Antibody variants against the bacterial adapter ClpS

The antibody covers a mostly helical surface of ClpS, the bacterial ATP-dependent Clp protease adapter protein. Exposed leucines and methionines lie between a helix glutamate on one side and an aspartate-rich loop on the other. All structures and binding outcomes here are computational predictions, and none comes from an assay.

The target sequence is: MSNNILRQPQLQVETEELKRLRARLLPPYRVILYDDDYNEMNYVVFVLLHCINNLSQAEAERIMLTAHLTGSAIAAVCPKETAEFYQERLLSYGLTATIEPE

The starting antibody Fv is: VH: EVQLVQSGAEVKKPGASVKVSCKASGYTFTFYLIHWVRQAPGQGLEWIGYIYPSAGITTYRRKFQGRVTMTADTSTSTVYMELSSLRSEDTAVYYCARSDLRNGSGLSMKYWGQGTLVTVSS VL: DVQVTQSPSSLSASVGDRVTITCRSSQSLLYRNGYPRVSWYLHKPGKAPQLLIYEASKRASGVPDRFSGSGSGTDFTLTISSLQPEDFATYYCQQIRGSTFTFGQGTKVEIK

Backbone model:
């Protein structure tokens, strides 16, 4: 019985190896919202809901409150291209945001 | 004008619970923190925690974790603080206070309720 | 939790005296906006506390200019330049780090 190492490791071990390799090569990015002195809190919540997909009202409020209390908050964790898109949108509405690998 | 009006004095036995209310008016109830602060006889001010009423987000001082619950009813602009398993050391005046926002008074507590005396005695 | 210690615990003073109270934290309180989240309150028996100073050095509205705050890092000071009869009270610093608000133990200013 011949053992095709490439096929058998690919069934389970390669799936986990592919996940680990993907995380090393294509890490998710954090979108970081920063506190600012200019924008009202309800505007910040509106912008978060408008710019970042799938946020609930409560999640947007938690992000806004965390940024206000501690200086910054993670608004999203997503692939790099999506993080760049979110950052650009947040900046275009006058919020301060950066991205960084997780 | 910003006002915080608290419920009246309470007398409780050890082991009971107390629920103090704080009704807010004169501002948009959402987007502010309501804190609870107490002062026992002969003691200093002690922060208990806060609630962010819009989303029900709470933070409690570690000492009170497991004994304190803060809730909000946005339809009545009222915050509640419930303290359970009362002991004589919980005898204090309890205040609610609103954190002001940046550009006004930072996160400082500018507006205070009148205080509620809670007495725990056998 | 951040530990906050005031000094002195009490003092006796006369009207017209300069009074200085210090507040020390176990950790630095600087935030991104450049102003530490340190507040000072005045408290008299039977009344709610009154905000005097916020962000270490900013006077709250309606507070007389004899009250001033200063400091950075871990050490902060409230100064009353010329004590008035209405200033005999207990003073508290409050520090904010993360989501936690912490009062100092208080400084009682008594008439000499």
């Amino acid at each position: 019985m011949s053992n095709n190492i490439l096929r058998q490791p690919q069934l389970q071990v390669e799936t986990e190896e592919l996940k680990r390799l993907r995380a090393r090569l294509l890490p998710p990015y954090r979108v970081i919202l920063y506190d600012d002195d200019y924008n009202e809190m309800n505007y910040v919540v509106f912008v978060l809901l408008h710019c970042i997909n799938n946020l609930s009202q409560a999640e947007a409020e938690r992000i806004m409150l965390t940024a206000h209390l501690t200086g910054s908050a993670i608004a999203a964790v997503c692939p790099k291209e999506t993080a760049e898109f979110y950052q650009e949108r947040l900046l275009s509405y006058g919020l301060t945001a950066t991205i960084e690998p997780e | 004008e910003v006002q915080l009006v608290q419920s009246g004095a309470e007398v409780k036995k050890p082991g009971a619970s107390v629920k103090v209310s704080c009704k807010a008016s004169g501002y948009t109830f959402t987007f502010y923190l309501i804190h609870w602060v107490r002062q026992a006889p002969g003691q200093g001010l002690e922060w208990i925690g806060y609630i962010y009423p819009s989303a029900g987000i709470t933070t409690y001082r570690r000492k009170f974790q497991g004994r304190v619950t803060m809730t909000a009813d946005t339809s009545t602009s009222t915050v509640y603080m419930e303290l359970s398993s009362l002991r004589s050391e919980d005898t204090a005046v309890y205040y609610c206070a609103r954190s002001d926002l940046r550009n006004g008074s930072g996160l400082s507590m500018k507006y205070w309720g009148q205080g509620t005396l809670v007495t725990v005695s056998s | 939790d951040v530990q906050v210690t005031q000094s002195p615990s009490s003092l006796s003073a006369s009207v017209g005296d300069r009074v200085t109270i210090t507040c020390r934290s176990s950790q630095s309180l600087l935030y991104r906006n450049g102003y530490p989240r340190v507040s000072w309150y005045l408290h008299k028996p039977g009344k709610a506390p009154q905000l005097l100073i916020y962000e270490a050095s900013k006077r709250a509205s309606g507070v007389p200019d004899r009250f001033s705050g200063s400091g950075s890092g871990t050490d902060f000071t409230l100064t009353i330049s010329s004590l008035q009869p209405e200033d005999f009270a207990t003073y508290y610093c409050q520090q904010i780090r993360g989501s936690t608000f912490t009062f100092g133990q208080g400084t009682k200013v008594e008439i000499k």

Numbering runs sequentially along each chain, and antibody residues are labelled VH or VL. At the start, VH Phe31 and Leu101 rest on ClpS Met41, while VH Leu33, Tyr52 and Ile57 gather around ClpS Leu65. VL Arg37 pairs with ClpS Asp35. Each variant is made from and compared with the baseline, the best design so far.

The first variant changes VL arginine 32 to threonine and VL arginine 37 to methionine, and predicted binding is much weaker. In the baseline, VL Arg32 lies against ClpS Tyr34 and Gly71, while VL Arg37 supplements its salt bridge with hydrogen bonds to the backbone of ClpS His68 and Leu69. Methionine cannot replace these polar links, which may be why no reliable binding arrangement emerges.

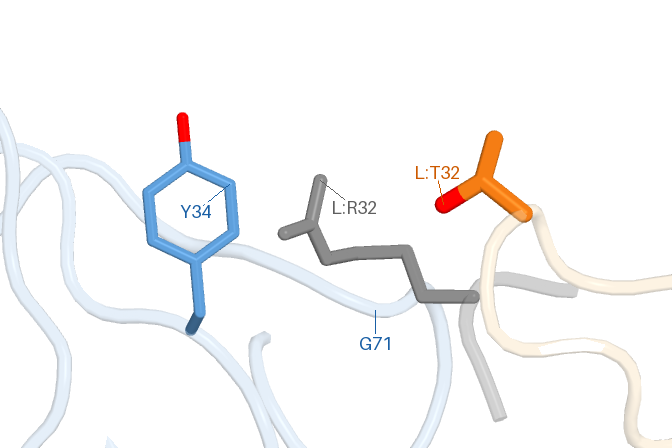
VL arginine 32 to threonine is overlaid on the baseline pose near ClpS Tyr34 and Gly71, with the old side chain gray, the new one orange and target residues blue. These views use one predicted model apiece and draw its polar contacts as dashes; some don't hold up in repeat predictions, and the text doesn't count them.

Changing VH phenylalanine 31 to glycine and VH arginine 102 to glycine is computed to be unfavorable. The phenyl ring covers ClpS Met41, Asn42 and Met64, whereas the arginine only grazes ClpS His68. The new contacts are uncertain, but glycine probably gives up packing and loosens both loops.

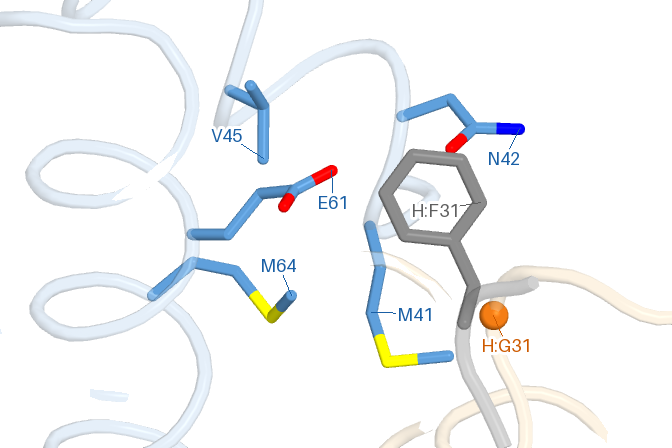
VH phenylalanine 31 to glycine is shown with ClpS Met41, Asn42 and Met64.

With VH serine 54 to histidine and VL serine 99 to leucine, the design scores below the baseline. VH Ser54 hydrogen-bonds to ClpS Glu61, and VL Ser99 brushes ClpS Leu69 and Thr70. Histidine may disturb that bond, although the variant cannot be placed well enough to tell.

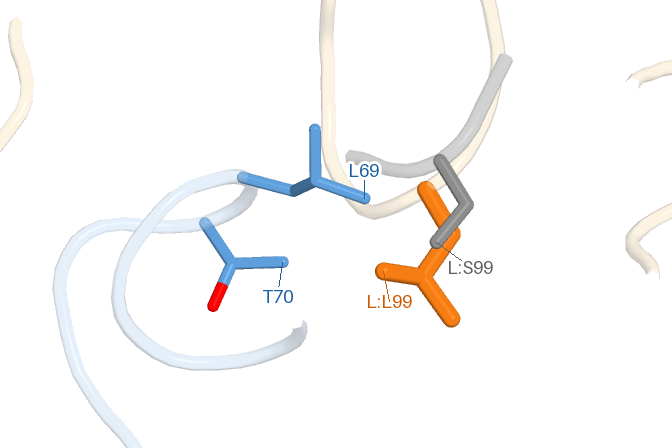
VL serine 99 to leucine appears beside ClpS Leu69 and Thr70.

Editing VH isoleucine 57 to tyrosine and VH arginine 102 to histidine is expected to reduce affinity greatly. The isoleucine fits against ClpS Arg62 and Leu65, where a larger ring may crowd the helix. The variant has no dependable pose, and losing a positive charge near the acidic loop could also contribute.

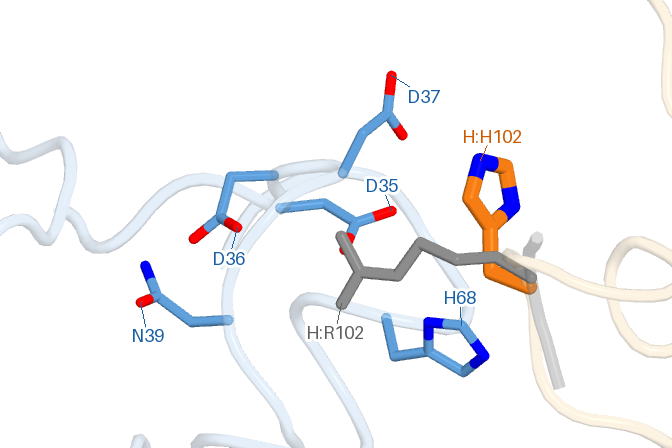
VH arginine 102 to histidine is overlaid on the baseline pose near ClpS Asp37 and His68.

The next variant carries VH tyrosine 52 to arginine and VL tyrosine 31 to tryptophan, and its predicted binding is weaker. VH Tyr52 lies across ClpS Glu61 and Leu65, while VL Tyr31 has no stable contact. The new arrangement is unresolved, but a nearby glutamate may not be enough to make arginine a substitute for aromatic packing.

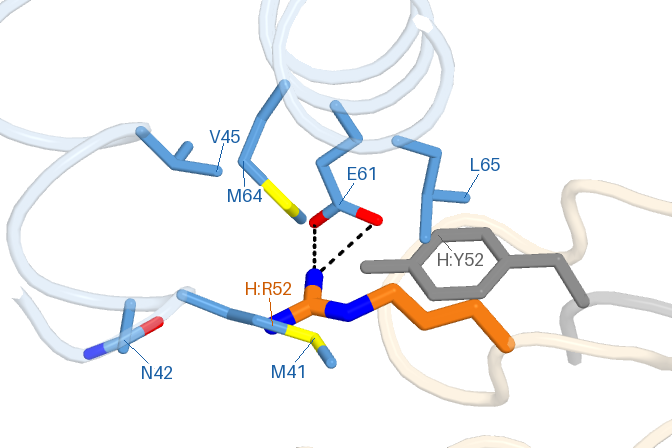
VH tyrosine 52 to arginine is shown with ClpS Glu61, Met64 and Leu65.

Combining VH phenylalanine 31 to tyrosine with VH leucine 101 to isoleucine scores far below the baseline. Both original residues touch ClpS Met41. Adding a hydroxyl and moving a branch look conservative, yet the complex no longer models reliably, suggesting a close fit at one or both positions.

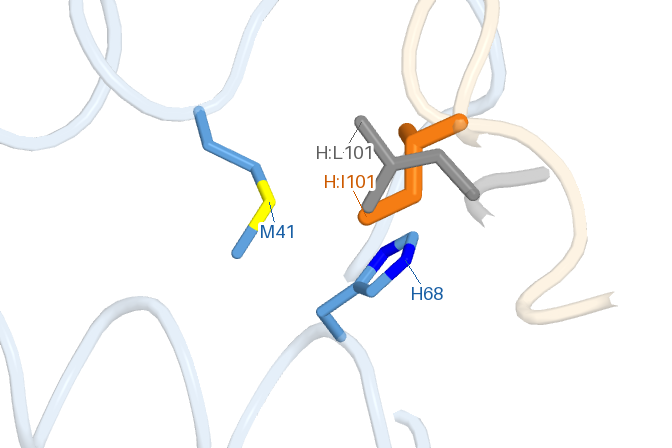
VH leucine 101 to isoleucine appears with ClpS Met41 and His68.

Changing VH tyrosine 52 to aspartate and VH arginine 102 to tyrosine is computed to be strongly unfavorable. Aspartate removes the ring that covers ClpS Leu65 and may repel ClpS Glu61. The pair also makes the antibody more negative against an acidic site, though no trustworthy structure confirms this explanation.

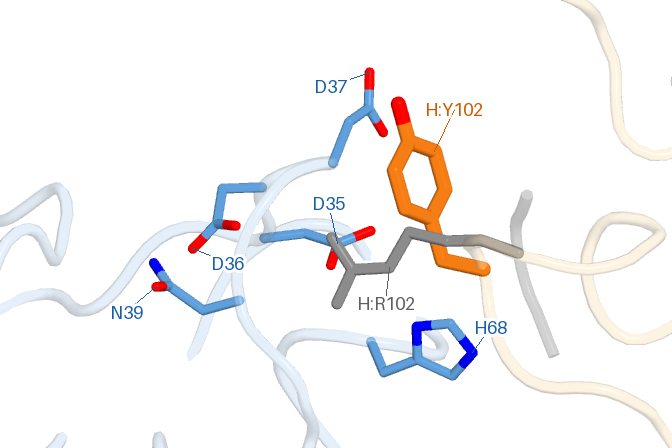
VH arginine 102 to tyrosine is overlaid on the baseline pose near ClpS Asp35, Asp36, Asp37 and His68.

With VL tyrosine 35 to arginine and VL proline 36 to asparagine, predicted binding is stronger. Neither original residue holds a steady contact. Now VL Arg35 lightly touches ClpS Asp37, and VL Asn36 stays off the target. Nearby, VL Asn33 gains a hydrogen bond to ClpS Asp37, while VL Arg37 loses its packing against ClpS Leu69. Added positive charge or a reshaped loop could explain the gain. Both edits enter the baseline.

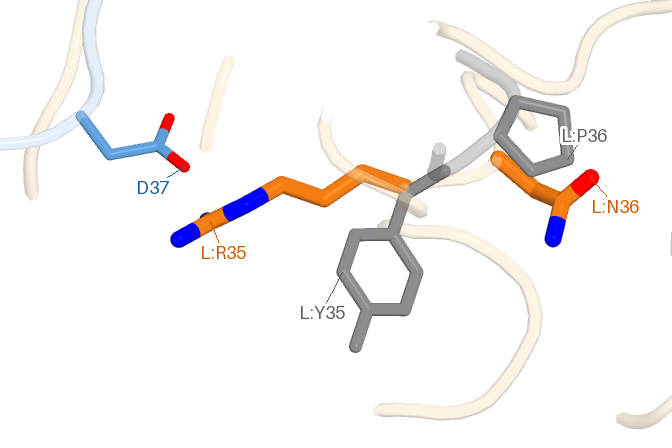
VL tyrosine 35 to arginine and VL proline 36 to asparagine are shown with ClpS Asp37.

Editing VH serine 54 to tyrosine and VH leucine 101 to methionine is expected to reduce affinity sharply. The serine bonds to ClpS Glu61, and the leucine now sits against ClpS Met41 and Leu65. Their replacements have no well-defined contacts; tyrosine may be too bulky, or flexible methionine may fill the space poorly.

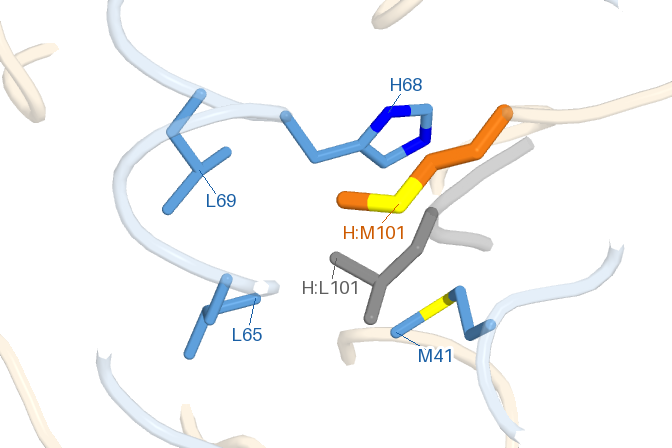
VH leucine 101 to methionine appears among ClpS Met41, Leu65, His68 and Leu69.

A variant with VL arginine 97 to tyrosine and VL serine 99 to leucine scores above the baseline. Leucine packs against ClpS Leu69 and Thr70, which serine scarcely reaches, while VL position 97 lacks a steady contact before and after. VL Tyr31 also gains hydrogen bonds to ClpS Asp35 and the backbone of ClpS Ala67 and His68. Better hydrophobic coverage plausibly helps, so this leucine's earlier poor showing may reflect its partner, VH His54, or the different baseline. Both edits are carried forward.

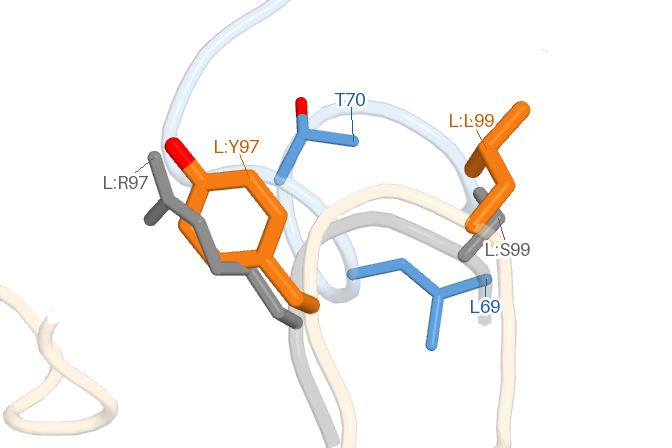
VL serine 99 to leucine and VL arginine 97 to tyrosine are shown with ClpS Leu69 and Thr70.

Changing VH isoleucine 57 to tryptophan and VL arginine 37 to threonine makes predicted binding far weaker. Tryptophan may overfill the space at ClpS Arg62 and Leu65, and threonine is probably too short to keep arginine's bonds to the backbone of ClpS His68 and Leu69. The variant's placement is uncertain.

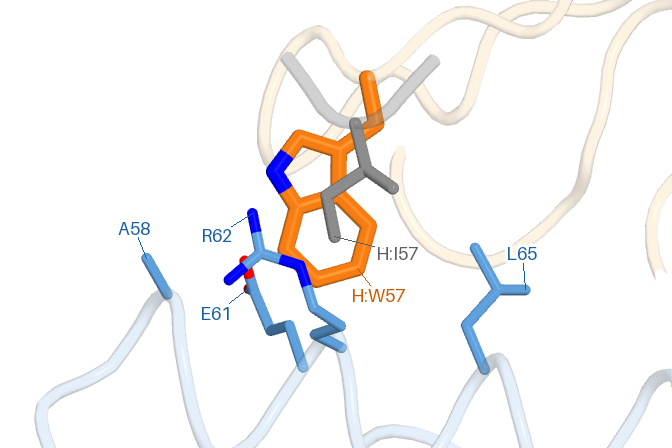
VH isoleucine 57 to tryptophan appears with ClpS Ala58, Glu61, Arg62 and Leu65.

Pairing VH serine 54 to lysine with VL phenylalanine 101 to tryptophan is computed to be strongly favorable. The hydrogen bond to ClpS Glu61 becomes a salt bridge, and tryptophan just reaches ClpS Leu69, where phenylalanine has no lasting contact. VH Ile57 gains packing against ClpS Glu61, VL Tyr97 meets ClpS Thr70, and VL Gly98 forms a backbone-to-backbone hydrogen bond with ClpS Leu69. In exchange, VH Tyr52 leaves ClpS Glu61, and VL Arg35 loses a salt bridge it makes with ClpS Asp37 in the baseline. The new charge pair and closer VL seating may both help. This becomes the baseline.

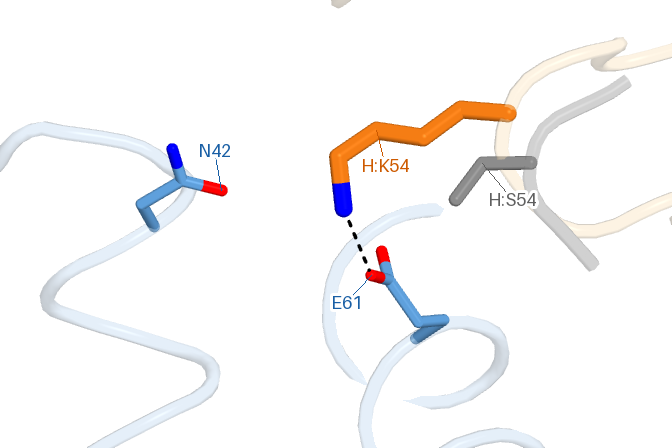
VH serine 54 to lysine is shown with ClpS Asn42 and Glu61.

With VH isoleucine 57 to aspartate and VH leucine 101 to phenylalanine, the design scores far below the baseline. Aspartate puts a negative charge where isoleucine touches ClpS Glu61, Arg62 and Leu65. Phenylalanine may not fit leucine's niche among ClpS Met41, Leu65 and His68. Without a credible pose, either explanation remains possible.

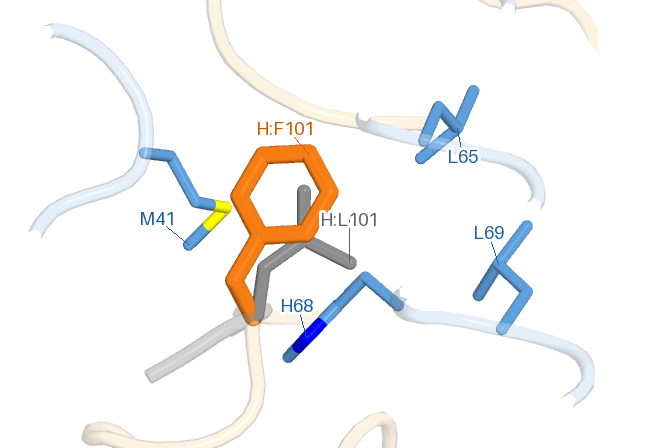
VH leucine 101 to phenylalanine appears among ClpS Met41, Leu65, His68 and Leu69.

Editing VH isoleucine 57 to tryptophan and VL arginine 37 to tryptophan is expected to reduce affinity greatly. Bulky rings replace both a compact helix contact and the arginine that bonds to the ClpS backbone. The new contacts cannot be assigned, but crowding and lost hydrogen bonds would fit the other variants at these positions.

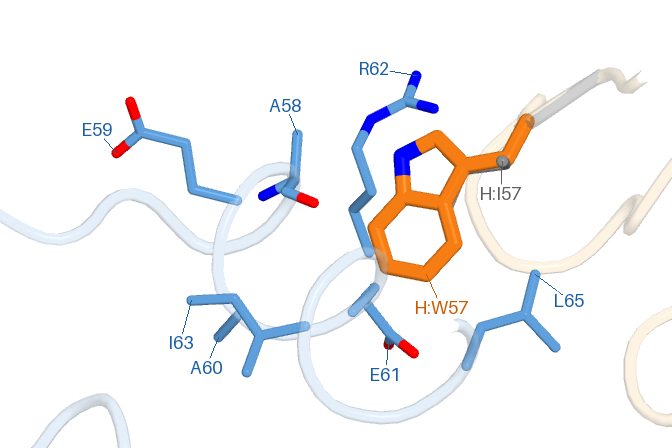
VH isoleucine 57 to tryptophan is overlaid on the baseline pose near ClpS Glu61, Arg62 and Leu65.

Changing VH lysine 54 to threonine and VL glycine 98 to threonine is computed to be highly unfavorable. Threonine cannot form the salt bridge to ClpS Glu61, and a branched side chain at VL position 98 may distort the backbone that bonds to ClpS Leu69. The modelled complex is too uncertain to distinguish these effects.

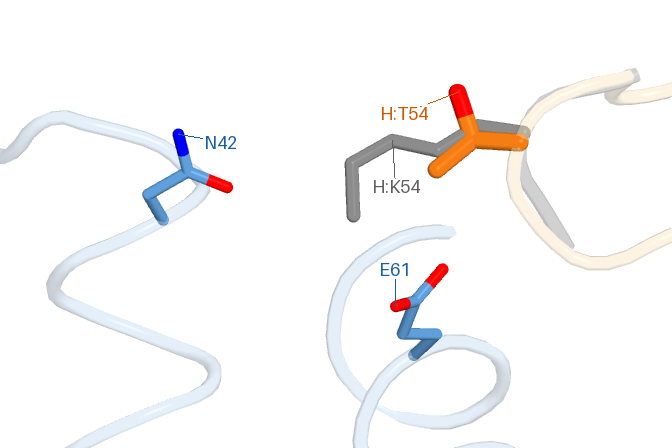
VH lysine 54 to threonine appears beside ClpS Asn42 and Glu61.

With VH isoleucine 34 to methionine and VH lysine 54 to serine, predicted binding is much weaker. The salt bridge to ClpS Glu61 reverts to a hydrogen bond, and VH Phe31 loses its packing against ClpS Met41 and Asn42. VH Ala55 gains contact with ClpS Ala58 and a backbone hydrogen bond to ClpS Glu61, apparently without compensating. This supports a role for lysine, although VH position 34, which steadily touches the target in neither form, could act indirectly.

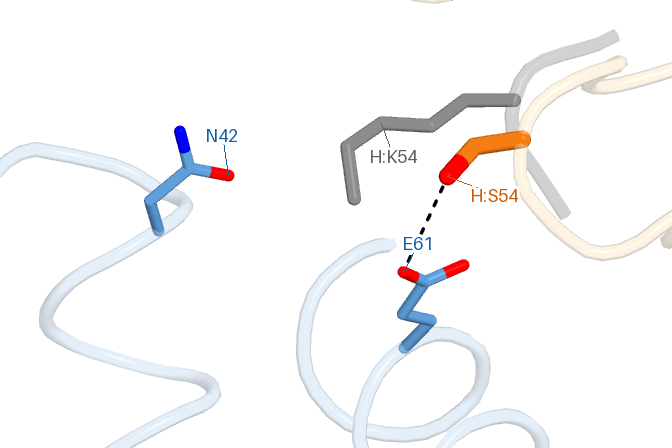
VH lysine 54 to serine is shown with ClpS Asn42 and Glu61.

The best design overall carries VH Lys54 with VL Arg35, Asn36, Tyr97, Leu99 and Trp101. It scores far above the start, and its interface is predicted with confidence.

Its sequence is: VH: EVQLVQSGAEVKKPGASVKVSCKASGYTFTFYLIHWVRQAPGQGLEWIGYIYPKAGITTYRRKFQGRVTMTADTSTSTVYMELSSLRSEDTAVYYCARSDLRNGSGLSMKYWGQGTLVTVSS VL: DVQVTQSPSSLSASVGDRVTITCRSSQSLLYRNGRNRVSWYLHKPGKAPQLLIYEASKRASGVPDRFSGSGSGTDFTLTISSLQPEDFATYYCQQIYGLTWTFGQGTKVEIK

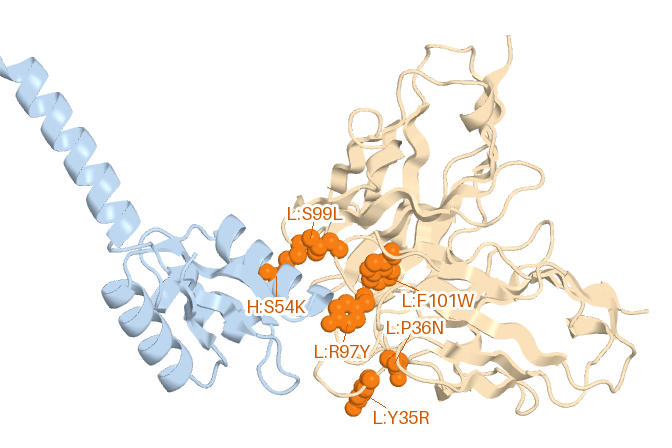
The whole final complex shows ClpS in pale blue and the antibody in pale orange, with side chains that differ from the start as orange spheres.

The predictions favor closely fitted hydrophobic residues over the ClpS helices: VH Phe31 and Leu101 at ClpS Met41, VH Tyr52 and Ile57 at ClpS Leu65, and VH Tyr50, VH Leu107 and VL Leu99 at ClpS Leu69. Around them, they favor positive charges and hydrogen-bond donors. VH Lys54 pairs with ClpS Glu61, while VH Arg102 and VL Tyr31, Arg32 and Asn33 engage the acidic loop. The long side chain of VL Arg37 and the backbone of VL Gly98 bond to the target backbone near the helix end.

Because the edits come in pairs, each single-position preference is an inference. Taken together, the predictions argue against large rings or aspartate at VH position 57, charged residues at VH position 52, and replacing VH Phe31, Lys54, Leu101, Arg102 or VL Arg37.